The binder covered a mixed patch on the target, made up of neighbouring strands and the loops beside them. The target was a DUF1735 domain-containing protein from Pedobacter, and the binder was a nanobody, a single antibody domain that makes contact mainly through three loops, CDR1 to CDR3. Residues are numbered sequentially along each chain as shown.

Target sequence: MRLLQLKKNLFTKIAFMFLVAALTSSCSKDKNNVDDPRAGYPKTVTIEYKVTALSAGLTKLDIRYTNETGADTDLTDQALPFTKTVRKSVAYAESAVVSINSMLPGSAKLEIYVDGKPVASSSPSSQQYLSGIAQYAFH

Starting binder sequence: QVQLAESGGGLVQPGGSLRLSCSASGGTSGINRMGWYRQAPGKQRELVASIAWDDKGSTNYADSVKGRFTISRDNVEKRVYLEMNNLKPEDTAVYYCNAYDWMNNYWGQGTQVTVSS

The target's patch combined two acidic residues, D62 and D77, with polar ones such as T76, N101 and S102, and with the greasier M103, L104 and Y129. In the starting binder, R33 in CDR1 formed a salt bridge with D62 and D77, while W102 in CDR3 lay across the strand residues D62, I63, R64, D74, S99 and I100. Framework residues Y37, L47 and W107 covered M103, L104 and Y129.

All structures and effects below were computed, with each effect judged from how a structure prediction model scored the interface; nothing was measured. Each candidate was compared with the baseline, meaning the best design up to that point.

## Candidate 1: R33H

Applied to this binder, R33H is predicted to be strongly detrimental to binding the target, so the starting design remained the baseline. R33 sat in CDR1, where it paired with the target's D62 and D77 and also packed against M103. With H33 the model no longer placed the binder reliably. The likely reason is charge: histidine is mostly neutral at ordinary pH and makes a weaker partner for two acids.

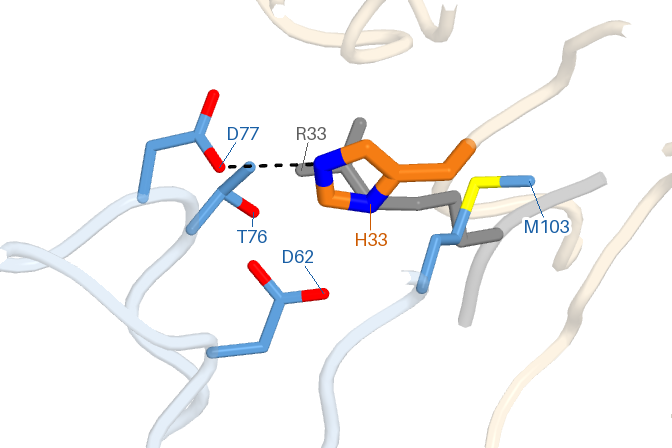
Close-up of R33H, with the old side chain in gray, the new one in orange and target residues D62, T76, D77 and M103 in blue. Dashes in these pictures mark polar contacts in a single prediction; the text counts only contacts that most of the models share.

## Candidate 2: R33N, Y100D and N105Y

Modeling suggested that, upon R33N, Y100D and N105Y together, the binder lost much of its affinity for the target, and the baseline stayed unchanged. R33 had held its salt bridge, Y100 in CDR3 had packed on the target's N101 and S131, and N105, also in CDR3, had only grazed Y129. No dependable pose emerged for the new trio. Losing the positive charge at 33 may have contributed, but the three mutations were never separated here, so none can be singled out.

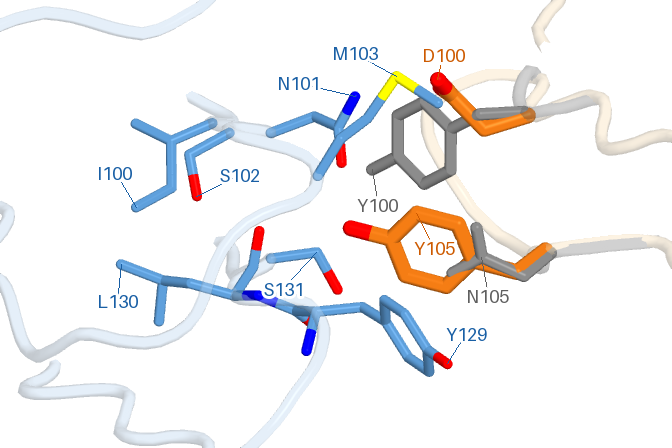
Close-up of Y100D and N105Y laid onto the earlier design's pose, near target residues I100, N101, S102, M103, Y129, L130 and S131.

## Candidate 3: N104S

With N104S, the binder may well bind the target more avidly, and this version became the new baseline. Position 104 lay in CDR3, but neither the old asparagine nor the new serine held a lasting contact with the target. The contacts therefore leave the predicted gain unexplained.

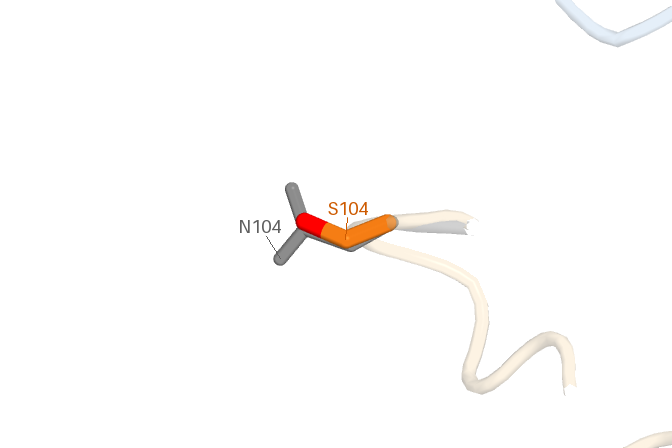
Close-up of N104S, with the old binder laid onto the new pose and no target residue close enough to be drawn.

## Candidate 4: S50Y

Applied to this binder, S50Y is predicted to be highly detrimental to binding the target, and the N104S baseline was kept. S50, in CDR2, was a small residue resting against the target's M103. Once tyrosine replaced it, the predicted placement became unreliable. Size is the probable problem: a bulky ring had to fit where a small side chain had been.

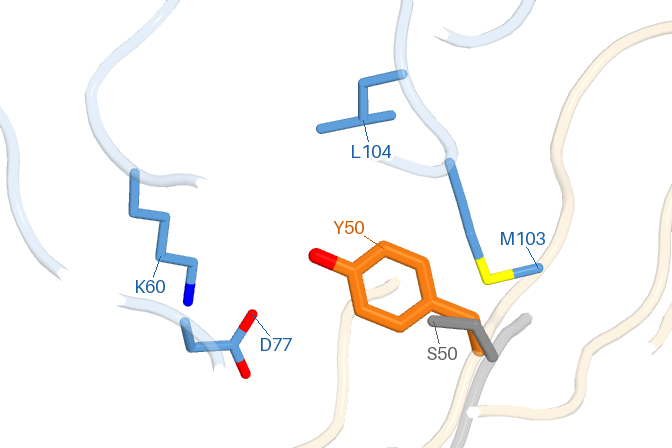
Close-up of S50Y near target residues K60, D77, M103 and L104.

## Candidate 5: N32S, R33M and K56R

Modeling suggested that, upon N32S, R33M and K56R, the binder lost a great deal of affinity for the target, so the baseline did not move. In CDR1, N32 had hydrogen-bonded to the target's D62 and N101, and R33 had bridged D62 and D77. K56 in CDR2 had no steady contact to lose. The combined variant gave no trustworthy pose. Methionine cannot replace arginine's charge, which may explain part of the drop, though the mutations came as a set.

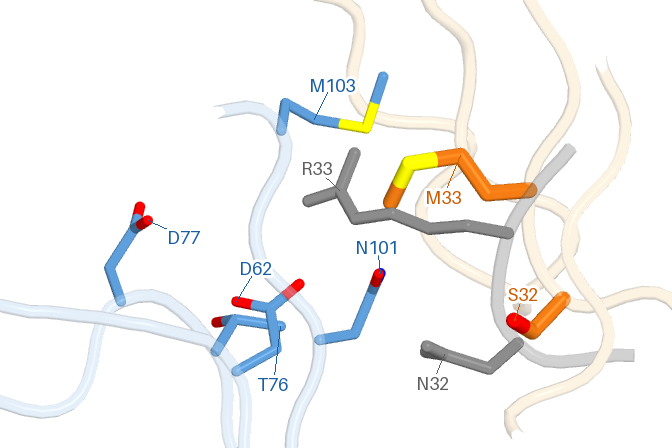
Close-up of N32S and R33M near target residues D62, T76, D77, N101 and M103.

## Candidate 6: N105Q

With N105Q, the binder may well bind the target less avidly, and the baseline was retained. Both N105 and Q105 packed on the target's Y129. Elsewhere, Y100 gained a hydrogen bond to D62 and packing on S102 and M103, but lost its packing on S131, while N32 lost its hydrogen bond to N101. This exchange does not clearly account for the predicted decline.

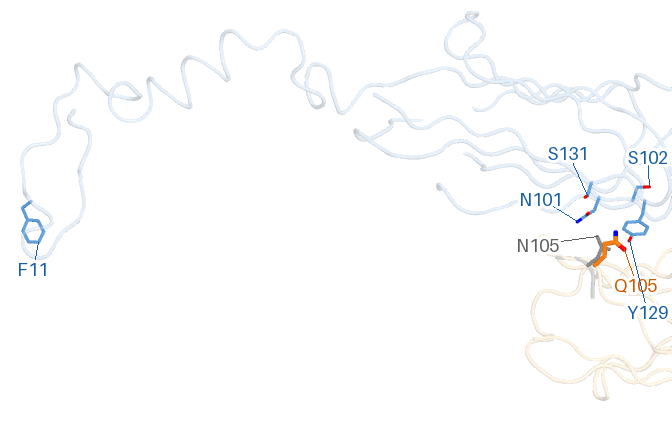
Close-up of N105Q near target residues F11, N101, S102, Y129 and S131.

## Candidate 7: N105R

Applied to this binder, N105R is predicted to be beneficial for binding the target, and it was carried forward as the new baseline. R105 kept the packing on the target's Y129 and added hydrogen bonds to N101 and to the backbone of S102. Y100 also gained hydrogen bonds to D62 and to the S102 backbone, although N32 lost its bond to N101. The gain plausibly came from arginine's long, polar side chain, which made hydrogen bonds that N105 and Q105 had not.

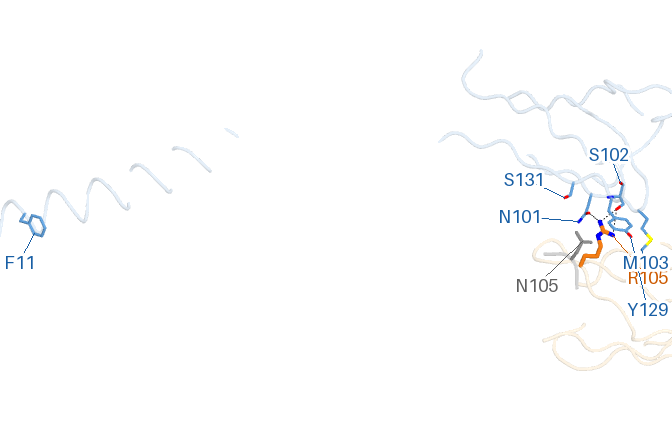
Close-up of N105R near target residues F11, N101, S102, M103, Y129 and S131.

## Candidate 8: N32V, W53M and S58P

Modeling suggested that, upon N32V, W53M and S58P, the binder gained affinity for the target, and all three mutations entered the baseline. In CDR1, V32 packed on the target's D62 where N32 had hydrogen-bonded to it. In CDR2, P58 packed on D77, which S58 had scarcely reached, while residue 53 had no steady target contact before or after. The firmer contact at 58 may have helped, but the mutations were not tested singly.

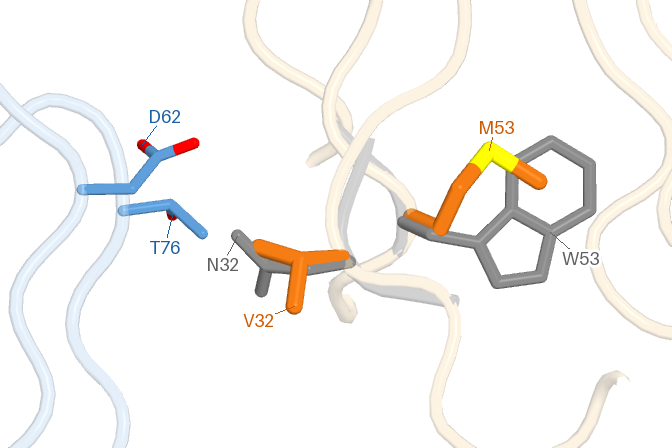
Close-up of N32V and W53M near target residues D62 and T76.

## Candidate 9: N98W

With N98W, the binder may well bind the target just as before, so the baseline was left as it was. Both N98 and W98, in CDR3, packed on the target's M103. R105 and W107 gained packing on M103 while R33 and L47 lost theirs; W102 gained a hydrogen bond to D74, and Y100 lost its bond to the S102 backbone. These gains and losses probably offset one another.

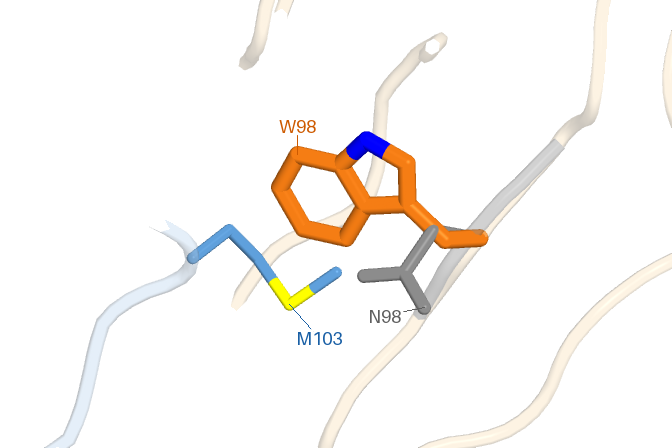
Close-up of N98W, with the old binder laid onto the new pose, near target residue M103.

## Candidate 10: D54S

Applied to this binder, D54S is predicted to be neutral for binding the target, and the baseline was not replaced. D54 in CDR2 had hydrogen-bonded to the target's T76 and packed against it, and S54 did both as well. A small polar side chain apparently sufficed here, without the negative charge.

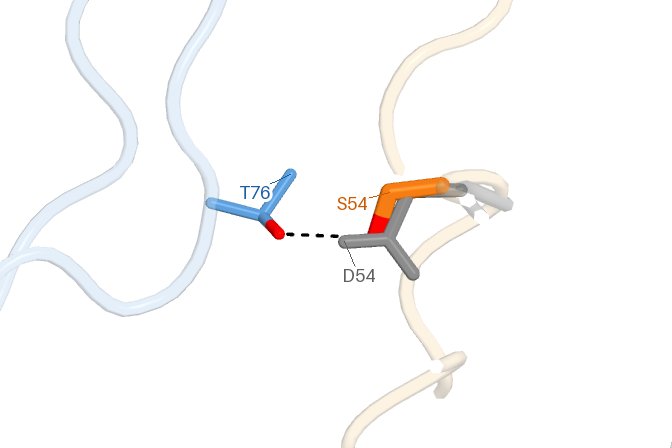
Close-up of D54S near target residue T76.

## Candidate 11: V32L

Modeling suggested that, upon V32L, the binder retained its affinity for the target, and V32 stayed in the baseline. The slightly larger L32 kept the packing on the target's D62 and extended it to T76, while W102 gained a hydrogen bond to D74. The two side chains are similarly greasy, which fits the lack of a clear change, even though the extra contacts brought no predicted benefit.

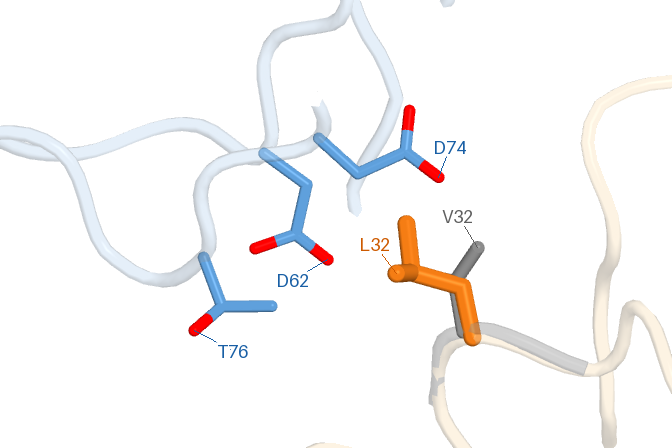
Close-up of V32L near target residues D62, D74 and T76.

## Candidate 12: P58I, Y100F and R105N

With P58I, Y100F and R105N, the binder may well bind the target far less avidly, and the baseline held. I58 still packed on the target's D77. F100 kept only the packing on N101, losing the hydrogen bonds to D62 and the S102 backbone, and N105 merely brushed N101 and Y129. The whole pose shifted too. Loss of polar groups at 100 and 105 is a reasonable suspect, but the blame cannot be divided among the three.

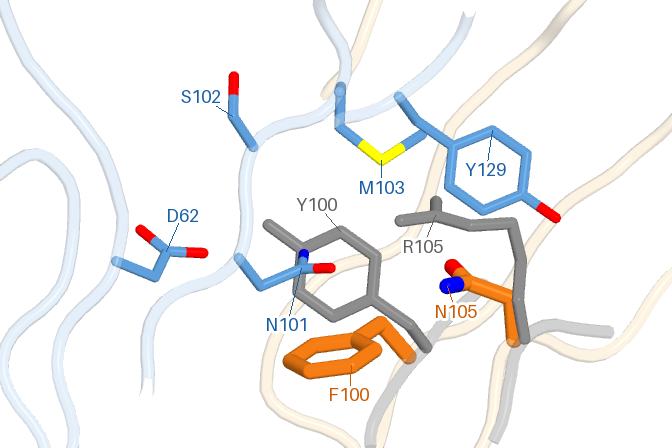
Close-up of Y100F and R105N near target residues D62, N101, S102, M103 and Y129.

## Candidate 13: R33A, M34T and W102Q

Applied to this binder, R33A, M34T and W102Q are together predicted to be severely detrimental to binding the target, and the baseline was unchanged. The variant gave up R33's salt bridge and replaced W102, whose broad aromatic surface had covered the target's D62, I63, R64, S99, I100 and N101. M34 had made only a marginal contact with M103. The model could not position the result with confidence. Losing both charge and aromatic surface probably hurt, in unknown proportions.

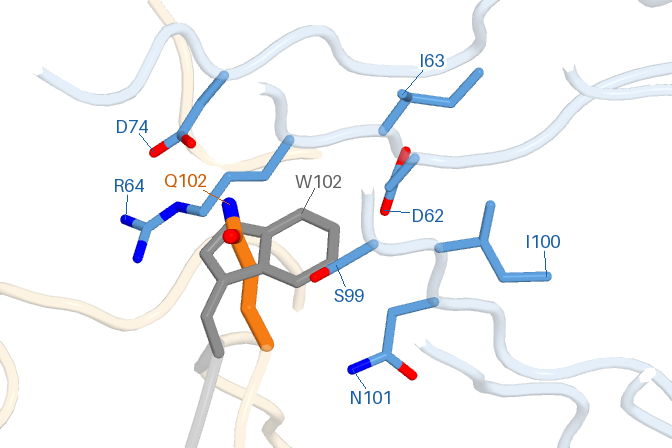
Close-up of W102Q laid onto the earlier design's pose, near target residues D62, I63, R64, D74, S99, I100 and N101.

## Candidate 14: D54E

Modeling suggested that, upon D54E, the binder retained its affinity for the target, and D54 was kept. E54 preserved both the hydrogen bond to the target's T76 and the packing on it. N60 gained a hydrogen bond to D77, while V32 lost its packing on D62. Keeping a polar side chain against T76 probably explains the tolerance.

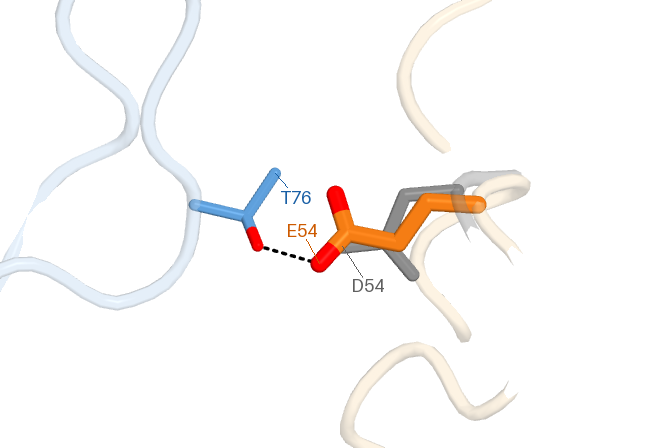
Close-up of D54E, with the old binder laid onto the new pose, near target residue T76.

## Candidate 15: S50R

With S50R, the binder may well bind the target much less avidly, so the baseline stood. R50 packed on the target's M103 and L104, more than S50 had managed, yet A52 lost its contact with T76 and P58 lost its contact with D77. The larger side chain probably disturbed its CDR2 neighbours, at a cost its own contacts did not repay.

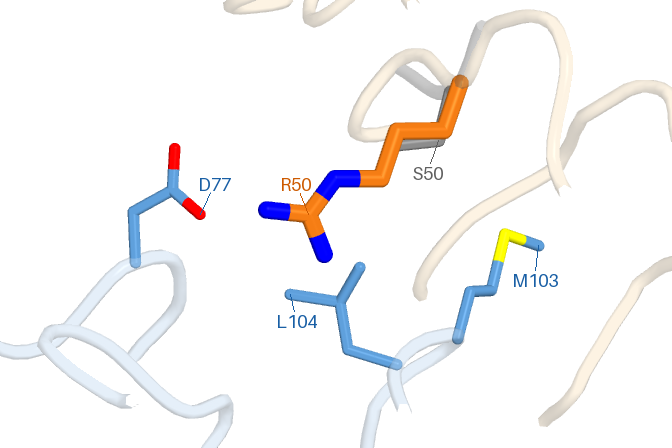
Close-up of S50R near target residues D77, M103 and L104.

## Final design and lessons

The best design overall was the baseline set by candidate 8, carrying N32V, W53M, S58P, N104S and N105R. Its predicted binding was far better than that of the starting design.

Final binder sequence: QVQLAESGGGLVQPGGSLRLSCSASGGTSGIVRMGWYRQAPGKQRELVASIAMDDKGPTNYADSVKGRFTISRDNVEKRVYLEMNNLKPEDTAVYYCNAYDWMSRYWGQGTQVTVSS

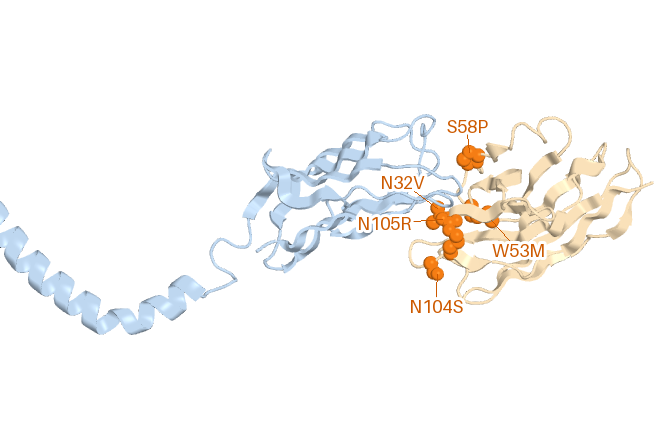
The whole final complex, with the target in pale blue, the binder in pale orange and the side chains that differ from the start as orange spheres.

The predictions favor a positively charged arginine at binder position 33, facing the target's D62 and D77. R33H alone was strongly unfavorable, and every set that removed this arginine fared badly too. They also favor arginine at 105, where it can hydrogen-bond to N101 and the S102 backbone while packing on Y129; glutamine did worse there.

Position 50 calls for a small side chain, since both tyrosine and arginine were predicted to be costly. Position 54 needs a polar group that reaches T76, and aspartate, serine and glutamate all served. At 32, valine and leucine were equivalent, and at 98 tryptophan offered no advantage over asparagine.

Other lessons are less certain. Keeping the broad aromatic W102 over the strands and the hydroxyl-bearing Y100 near D62 and S102 looks sensible, but both were changed only alongside other residues. The same doubt applies to the benefit of P58 against D77. Serine at 104 was favored for reasons the contacts do not reveal. Y37, L47 and W107 cover M103, L104 and Y129 but were never varied, so their importance is inferred from contacts alone. The main things to avoid are losing the charge at 33 and adding bulk at 50.